The binder covered a patch of an Aerococcus rhodanese made largely of loops, together with parts of helices and a strand. The patch mixed charged and polar side chains with hydrophobic ones.

Target sequence: MNQVTIEEFYDIVKADGSVNILDVRPRELYEEGHVPGAVHFPLSEIEDHLDDLDKDQVYYVICHDGKGSKKGTEILDKNGFNAINVEKGVPDYPGELEK

Starting binder, a nanobody (VHH) of 124 residues: QVQLQESGGGLVQAGGSLRLSCAASEHYDSIDFMGWFRQAPGKEREFVAAIQVRGGFTYYADSVKGRFTISRDNAKRTQYLQMSSLKPEDTAVYYCAASTRGTIPRRPEDYDYWGQGTQVTVSS

Computed backbone of the complex, before any changes:
Amino acid sequence: MNQVTIEEFYDIVKADGSVNILDVRPRELYEEGHVPGAVHFPLSEIEDHLDDLDKDQVYYVICHDGKGSKKGTEILDKNGFNAINVEKGVPDYPGELEK
Amino acid sequence: QVQLQESGGGLVQAGGSLRLSCAASEHYDSIDFMGWFRQAPGKEREFVAAIQVRGGFTYYADSVKGRFTISRDNAKRTQYLQMSSLKPEDTAVYYCAASTRGTIPRRPEDYDYWGQGTQVTVSS
């Protein structure tokens, strides 16, 4: 399983504003603040929406504390997608969040 | 209120190309995705493509993958649908739509604002 630290992730987002970010938290937490450009892709619904993703793209998976995103990354890996777990989560993100 | 205005529709021969445009109003800050739908006579409105306003995420219906490309010009608040290799089955009224949700919006009910539609007719 590929993963990055939250600090490495921040550097990647700053360098490339077009990275694909999946936020697997509940909608309420997503709406309170999320990484700029993150798409809400709740953990409980991932397998129902795999057709929304492209196997040729890389997806960074983030949650609140790193546990949900690890599970989400494992699901995506198992289904042949290129996923990268972000260690820790949105509360530890050093940059500004959007709503 | 977001106001959406489509343009670029018309009559084209099979195998031809068209480019649709959709301009959005100044209330752009709450929009997360812009999309295109189409509706042929007697059929339900169906999803064609969507693009994330912030970020690079794009999504296409299977029936148009490889033939249609969605893009946008943030400075003009305009997205485009480049349609190539057109078929008579692509004949429909094409609608621009906007969603204020962060989840990838695939169904018509996931979209909050709609344009008036532009007719695309593909002759055989």

Residues were numbered sequentially along each chain, not by an antibody scheme. All structures and binding effects described here were computed, and none was measured. Each candidate was made from the best design so far, the baseline, and compared with it. The first baseline was the starting nanobody, which could not be placed reliably on the target.

For the Y59->L variant, in CDR2, binding to the target probably improved. The binder now took up a defined position, with L59 resting against target D52. The smaller side chain may have fitted this spot more easily, although the tyrosine had no dependable contacts to compare. This candidate became the baseline.

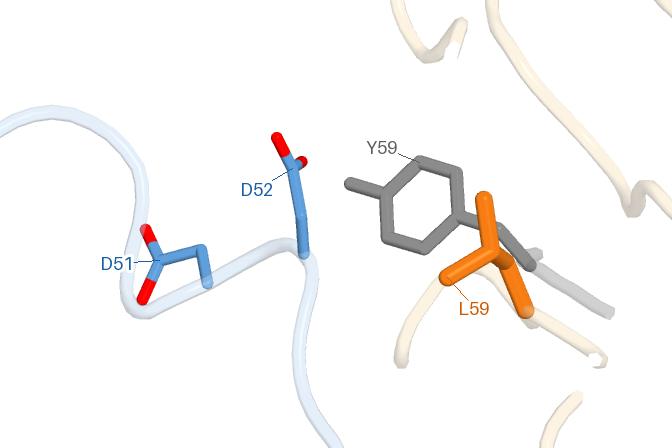
Y59->L near target D51 and D52, with the old side chain in gray, the new one in orange and target residues in blue. Each close-up shows one of several predicted models, with close polar atoms joined by dashes; the discussion ignores those that don't recur across predictions.

The next candidate carried Q52->S/F57->V/R101->Y, and the predicted verdict was a severely impaired binder. In the baseline, binder Q52 hydrogen-bonded to the backbone of target G37, and the binder's R101 backbone bonded to target R27. Binder F57 made a backbone hydrogen bond to target N20 and lay against target N20, I21, L22, V39 and Y59. The variant had no reliable placement. Shrinking F57 may have removed useful packing, but no mutation was tested separately.

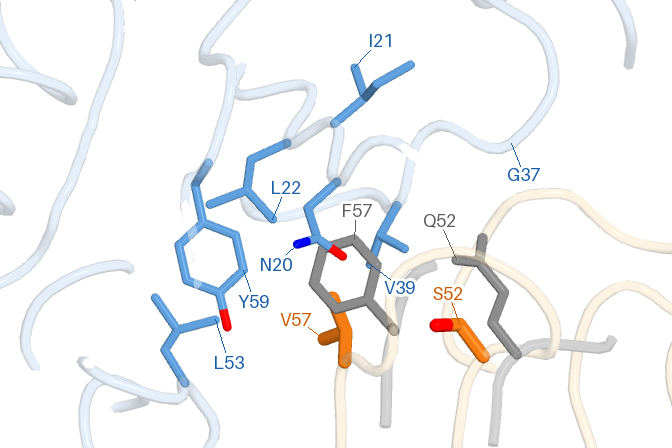
F57->V and Q52->S beside target N20, I21, L22, G37, V39 and Y59.

Once G56->R/F57->L/T103->S was in the sequence, predicted affinity was much higher. Binder G56 had only grazed the target, whereas R56 formed a salt bridge with target D16, hydrogen-bonded to the S18 backbone, lay along S18 and Q57, and bonded to N20 through its own backbone. Binder L57 kept only target Y59 from the phenylalanine's contacts. In CDR3, S103 hydrogen-bonded to target R27, which the threonine had merely brushed. Binder R54 also settled against target G37, while binder R106 lost a hydrogen bond to the target D51 backbone. A long cationic side chain reaching an aspartate plausibly helped, but the gain belonged to the three mutations together, and all were carried forward.

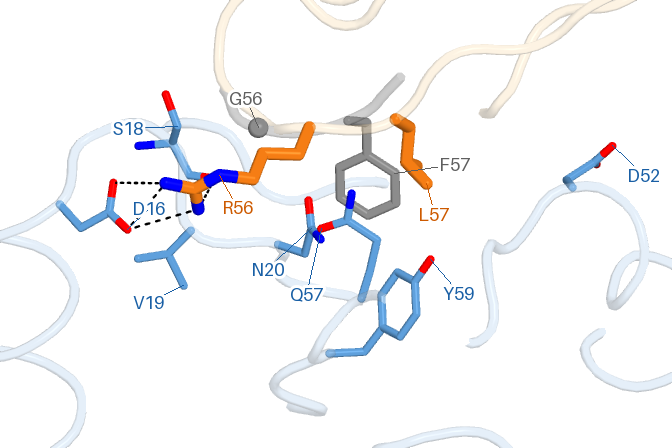
F57->L and G56->R with target D16, S18, N20, Q57 and Y59.

When R54->K was put into the binder, computed affinity fell sharply. Lysine preserved the salt bridge with target E98 but not the arginine's contact with target G37, and binder R56 lost its hydrogen bond to the target S18 backbone. Positive charge alone was evidently insufficient. The flat guanidinium group of arginine may have been needed to lie against the glycine and steady the CDR2 loop.

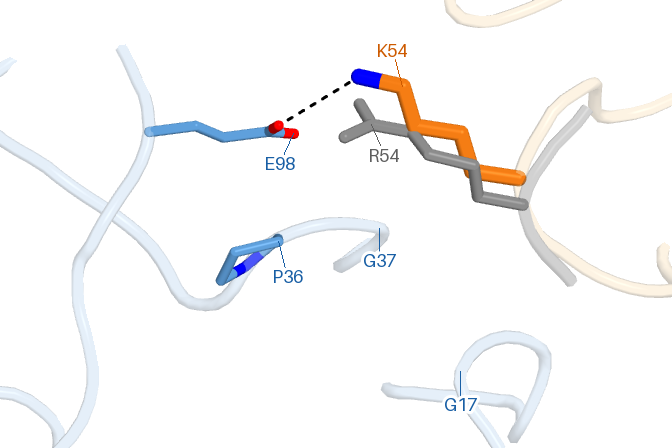
R54->K near target G37 and E98.

The model estimated that G55->N/R56->L/R101->L greatly diminished binding, leaving the binder's position uncertain. Leucine at 56 could not reproduce the salt bridge to target D16. Binder G55 had sat just at the surface of target S18, V19 and N20, where a side chain might crowd the loop. R101 had bonded to target R27 only through its backbone, so the effect of replacing it was harder to judge.

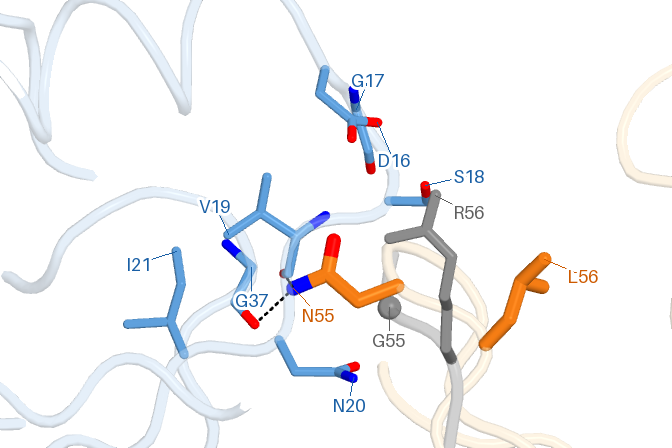
G55->N and R56->L beside target D16, S18, V19 and N20.

For the L57->W/I104->A variant, binding probably deteriorated. Tryptophan touched target N20 and L53 as well as target Y59. Alanine kept the isoleucine's contacts with target F41 and D52 but no longer reached V39. Binder R106 gained packing and a salt bridge with target D51, plus a backbone hydrogen bond to target D52. In CDR2, however, R54 left target G37, and R56 lost its hydrogen bonds to target S18 and N20. The new contacts apparently did not make up for a loosened CDR2 and a smaller hydrophobic side chain at 104.

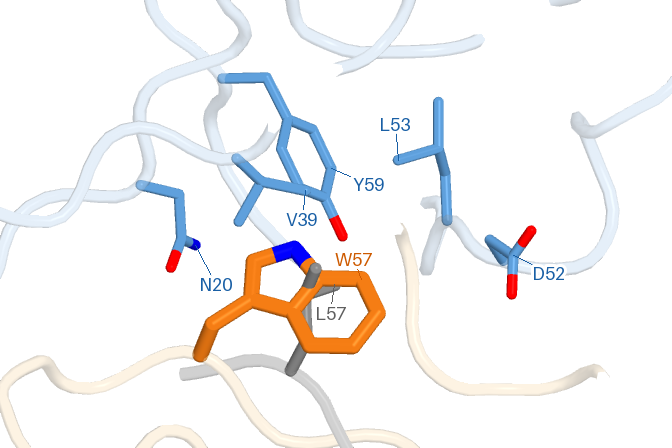
L57->W with target N20, L53 and Y59.

For R54->L/R56->H/L59->N, the computed verdict was a much weaker binder, with no trustworthy docking. The mutations removed both CDR2 arginines, which had paired with target E98 and D16, and put a polar amide where L59 had met target D52. Losing both salt bridges was a plausible cause, since leucine is uncharged and histidine is shorter than arginine and mostly neutral.

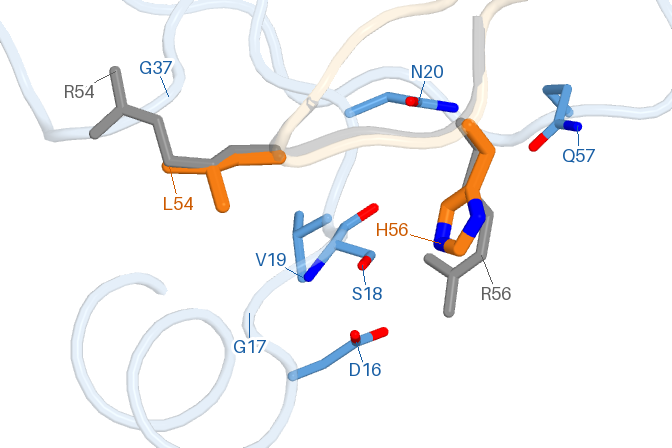
R56->H and R54->L, laid onto the baseline's pose, near target D16, S18, N20 and G37.

With R54->P/S103->A in the sequence, expected affinity was far lower, and the complex was poorly defined. Proline could not pair with target E98 and would restrict the CDR2 backbone. Alanine lacked the hydroxyl available to S103 for bonding to target R27. Either loss could have mattered.

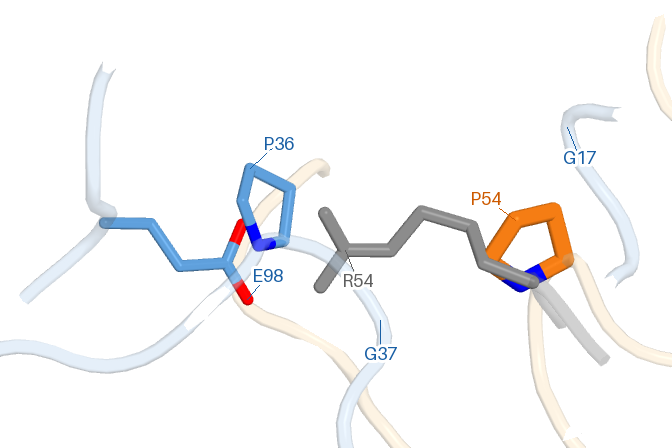
R54->P, laid onto the baseline's pose, near target G37 and E98.

Putting R54->L/L59->H/I104->K into the binder lowered predicted affinity steeply, and no dependable binding mode remained. Besides giving up the R54 salt bridge, this candidate replaced two aliphatic contact residues with polar ones. Binder I104 had nestled against target V39, F41 and D52, a largely hydrophobic spot that might suit lysine poorly despite the nearby aspartate.

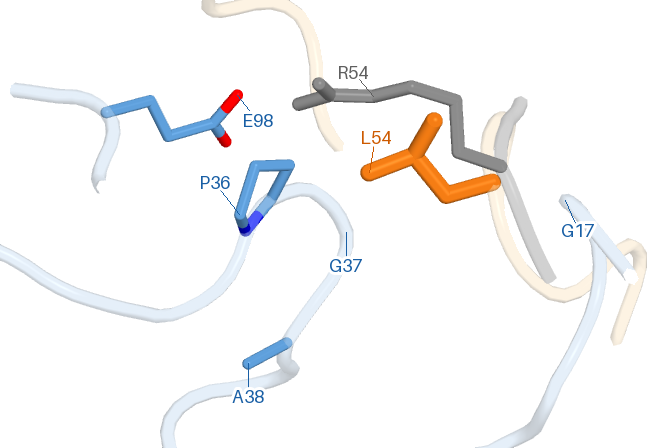
R54->L, laid onto the baseline's pose, near target G37 and E98.

The model estimated that S103->F/I104->Y strongly reduced binding, and it could not settle on a placement. Phenylalanine offered no side-chain hydrogen bond to target R27, and tyrosine was bulkier than the isoleucine that had fitted against target V39 and F41. Two adjacent rings may have been more than this stretch of CDR3 could accommodate.

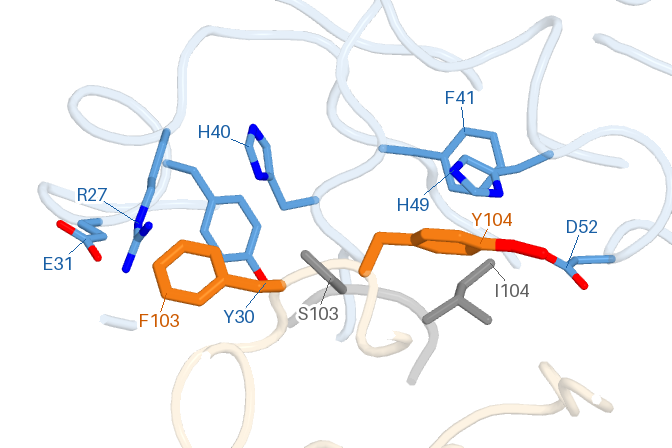
I104->Y and S103->F with target R27, H40, F41 and D52.

For the R56->Y variant, binding probably weakened. Tyrosine retained the hydrogen bonds to target S18 and N20 and the packing against S18 and Q57, and it added packing against N20. Only the salt bridge with target D16 disappeared. This single mutation therefore suggested that the arginine's charge contributed beyond its reach and hydrogen bonding.

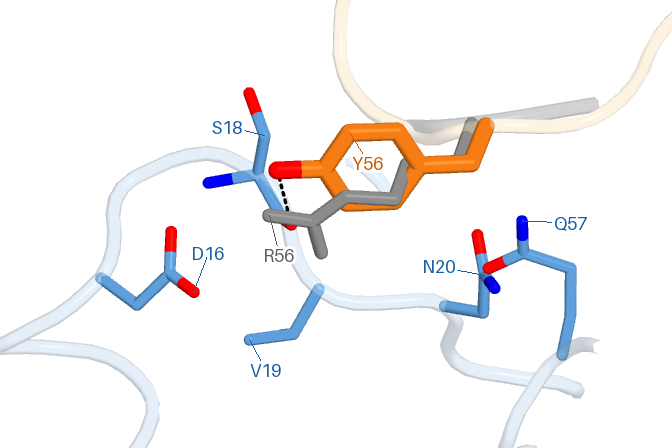
R56->Y beside target D16, S18, N20 and Q57.

For I31->L, in CDR1, the predicted verdict was a roughly equivalent binder. Neither side chain made a persistent contact with the target, consistent with a conservative exchange outside the interface. The baseline kept I31.

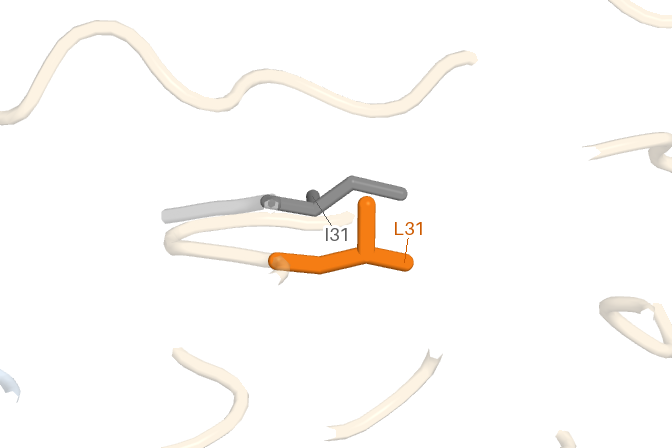
I31->L, with no target residue close enough to be drawn.

Once R56->N/G102->T was in the sequence, modelled affinity was much lower, and the binder could not be located reliably. Asparagine was short and neutral, a poor substitute for the arginine that reached target D16. Binder G102 had formed a backbone-to-backbone hydrogen bond with target H40, a close approach that a branched threonine might obstruct.

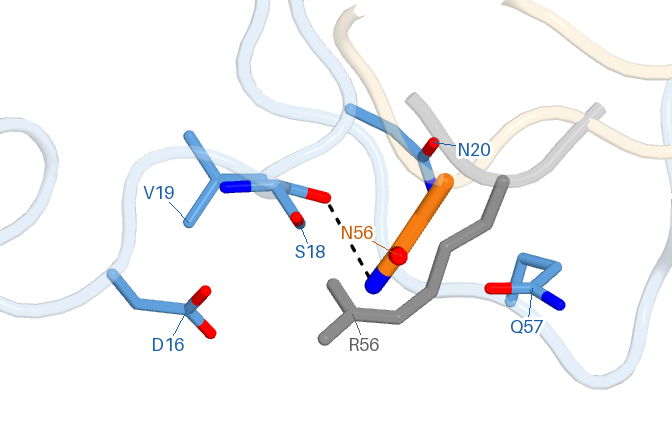
R56->N near target D16, S18, N20 and Q57.

When R56->Q/R106->L was introduced, predicted affinity dropped heavily, with no stable placement. Binder R56 had paired with target D16, and binder R106 with target D52. Neutralizing both probably weakened the attraction to acidic residues on two sides of the site.

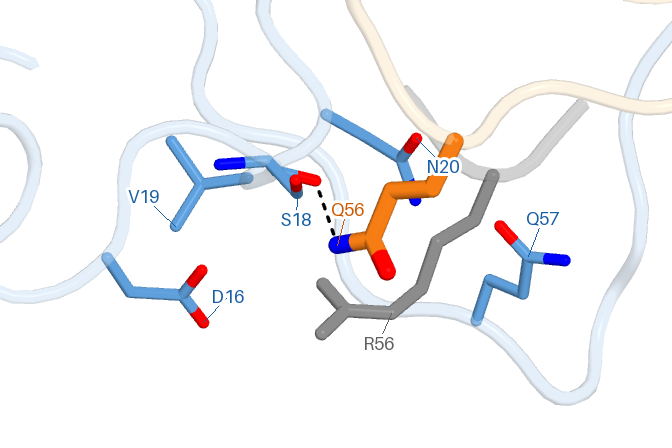
R56->Q near target D16, S18, N20 and Q57.

The model estimated that D32->E/L57->V diminished binding severely, again leaving the complex ill defined. Binder D32 already lay near the like charge of target E98, and a longer glutamate could have increased the repulsion. Valine had less reach than the leucine that touched target Y59. The two effects could not be separated.

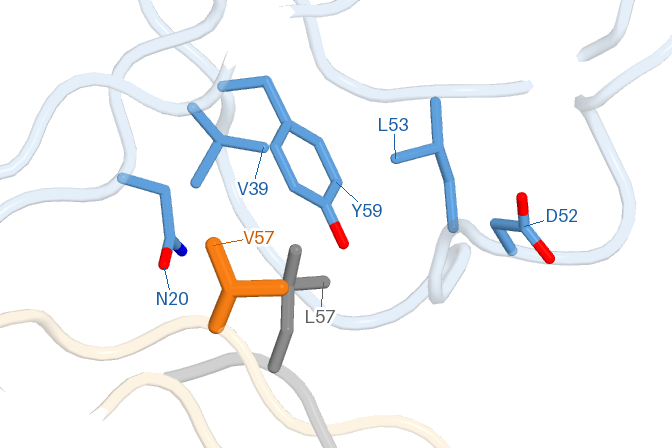
L57->V with target N20, V39, L53 and Y59.

For the Q52->L/R101->Q variant, binding probably improved. Binder position 52 exchanged a hydrogen bond to the target G37 backbone for hydrophobic contact with target V39. Q101 preserved the backbone hydrogen bond to target R27 while removing a positive charge near that arginine. Binder L57 lost contact with target Y59 and now lay against target L53. Better burial of V39 or reduced repulsion could each explain the gain, and both mutations entered the baseline.

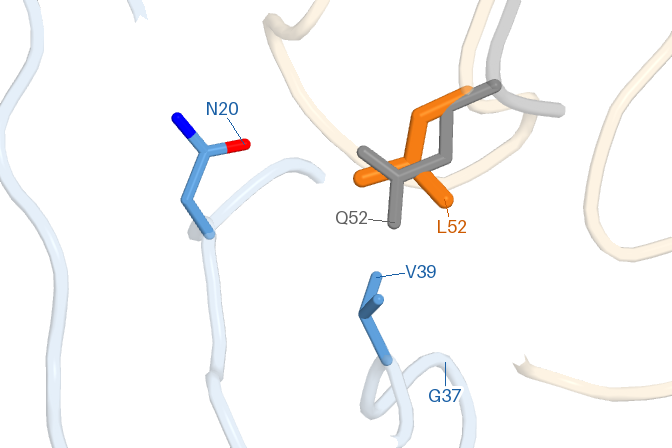
Q52->L near target N20, G37 and V39.

For R54->Y/G102->K, the computed verdict was a greatly impaired binder with no credible docking. Tyrosine could not replace the salt bridge to target E98, and lysine added a long side chain where glycine had approached the target H40 backbone. R54->K had already shown the sensitivity of position 54, so the cost at 102 remained uncertain.

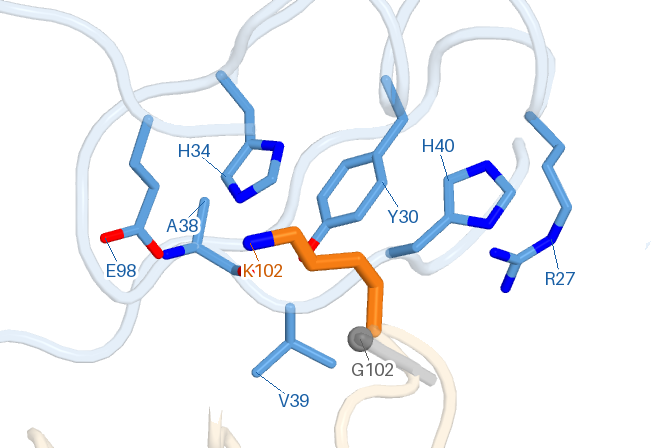
G102->K, laid onto the baseline's pose, near target R27, V39 and H40.

With L57->Y in the sequence, predicted affinity was far lower. The leucine had rested against target L53, whereas the tyrosine variant could not be positioned with confidence. Ring size alone did not explain this, because phenylalanine and tryptophan had both allowed defined complexes in earlier backgrounds. The hydroxyl may have been poorly accommodated, but the contacts did not establish a cause.

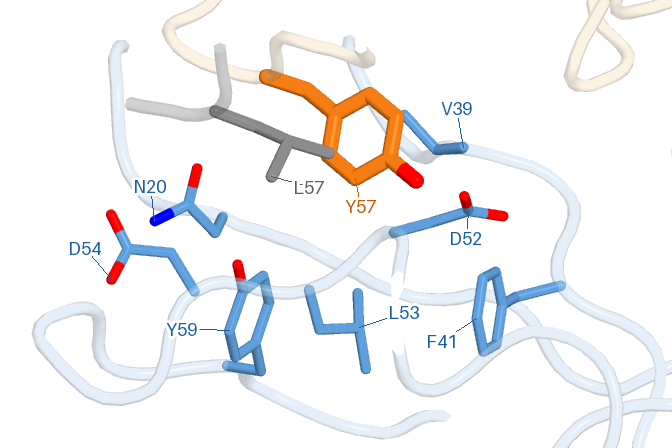
L57->Y with target N20, V39, L53 and Y59.

The best design overall carried Q52->L/G56->R/F57->L/Y59->L/R101->Q/T103->S. It was predicted to bind far better than the starting nanobody, through a confidently modelled interface.

Final sequence: QVQLQESGGGLVQAGGSLRLSCAASEHYDSIDFMGWFRQAPGKEREFVAAILVRGRLTLYADSVKGRFTISRDNAKRTQYLQMSSLKPEDTAVYYCAASTQGSIPRRPEDYDYWGQGTQVTVSS

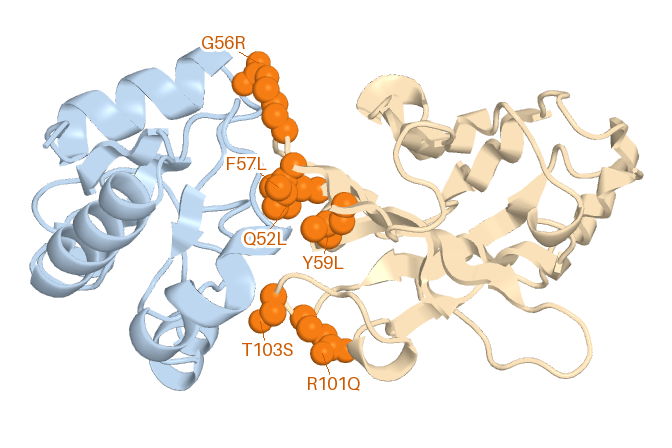
The whole final complex, with the target in pale blue, the binder in pale orange and side chains that differ from the start as orange spheres.

Against this target, the predictions favored arginines facing the acidic residues of the site: binder R54 at target E98 and G37, R56 at D16 and S18, and R106 at D52. Single mutations supported the first two, and even lysine failed to substitute at 54. They also favored medium-sized aliphatic side chains, with binder L52 and I104 joining F33 on target V39, I104 reaching F41, L57 on L53, and L59 against D52. Hydrogen bonds completed the interface, from binder S103 and the Q101 backbone to target R27, from the G102 backbone to H40, and from framework R72 to S18.

The predictions most directly disfavored replacing R54 or R56 and placing tyrosine at 57. On the weaker evidence of combined mutations, they also disfavored side chains at binder G55 and G102, valine at 57, polar replacements for L59, loss of S103 or R106, and much smaller, aromatic or charged residues at 104. Binder D32 remained close to the like charge of target E98, and whether neutralizing it would help was not tested.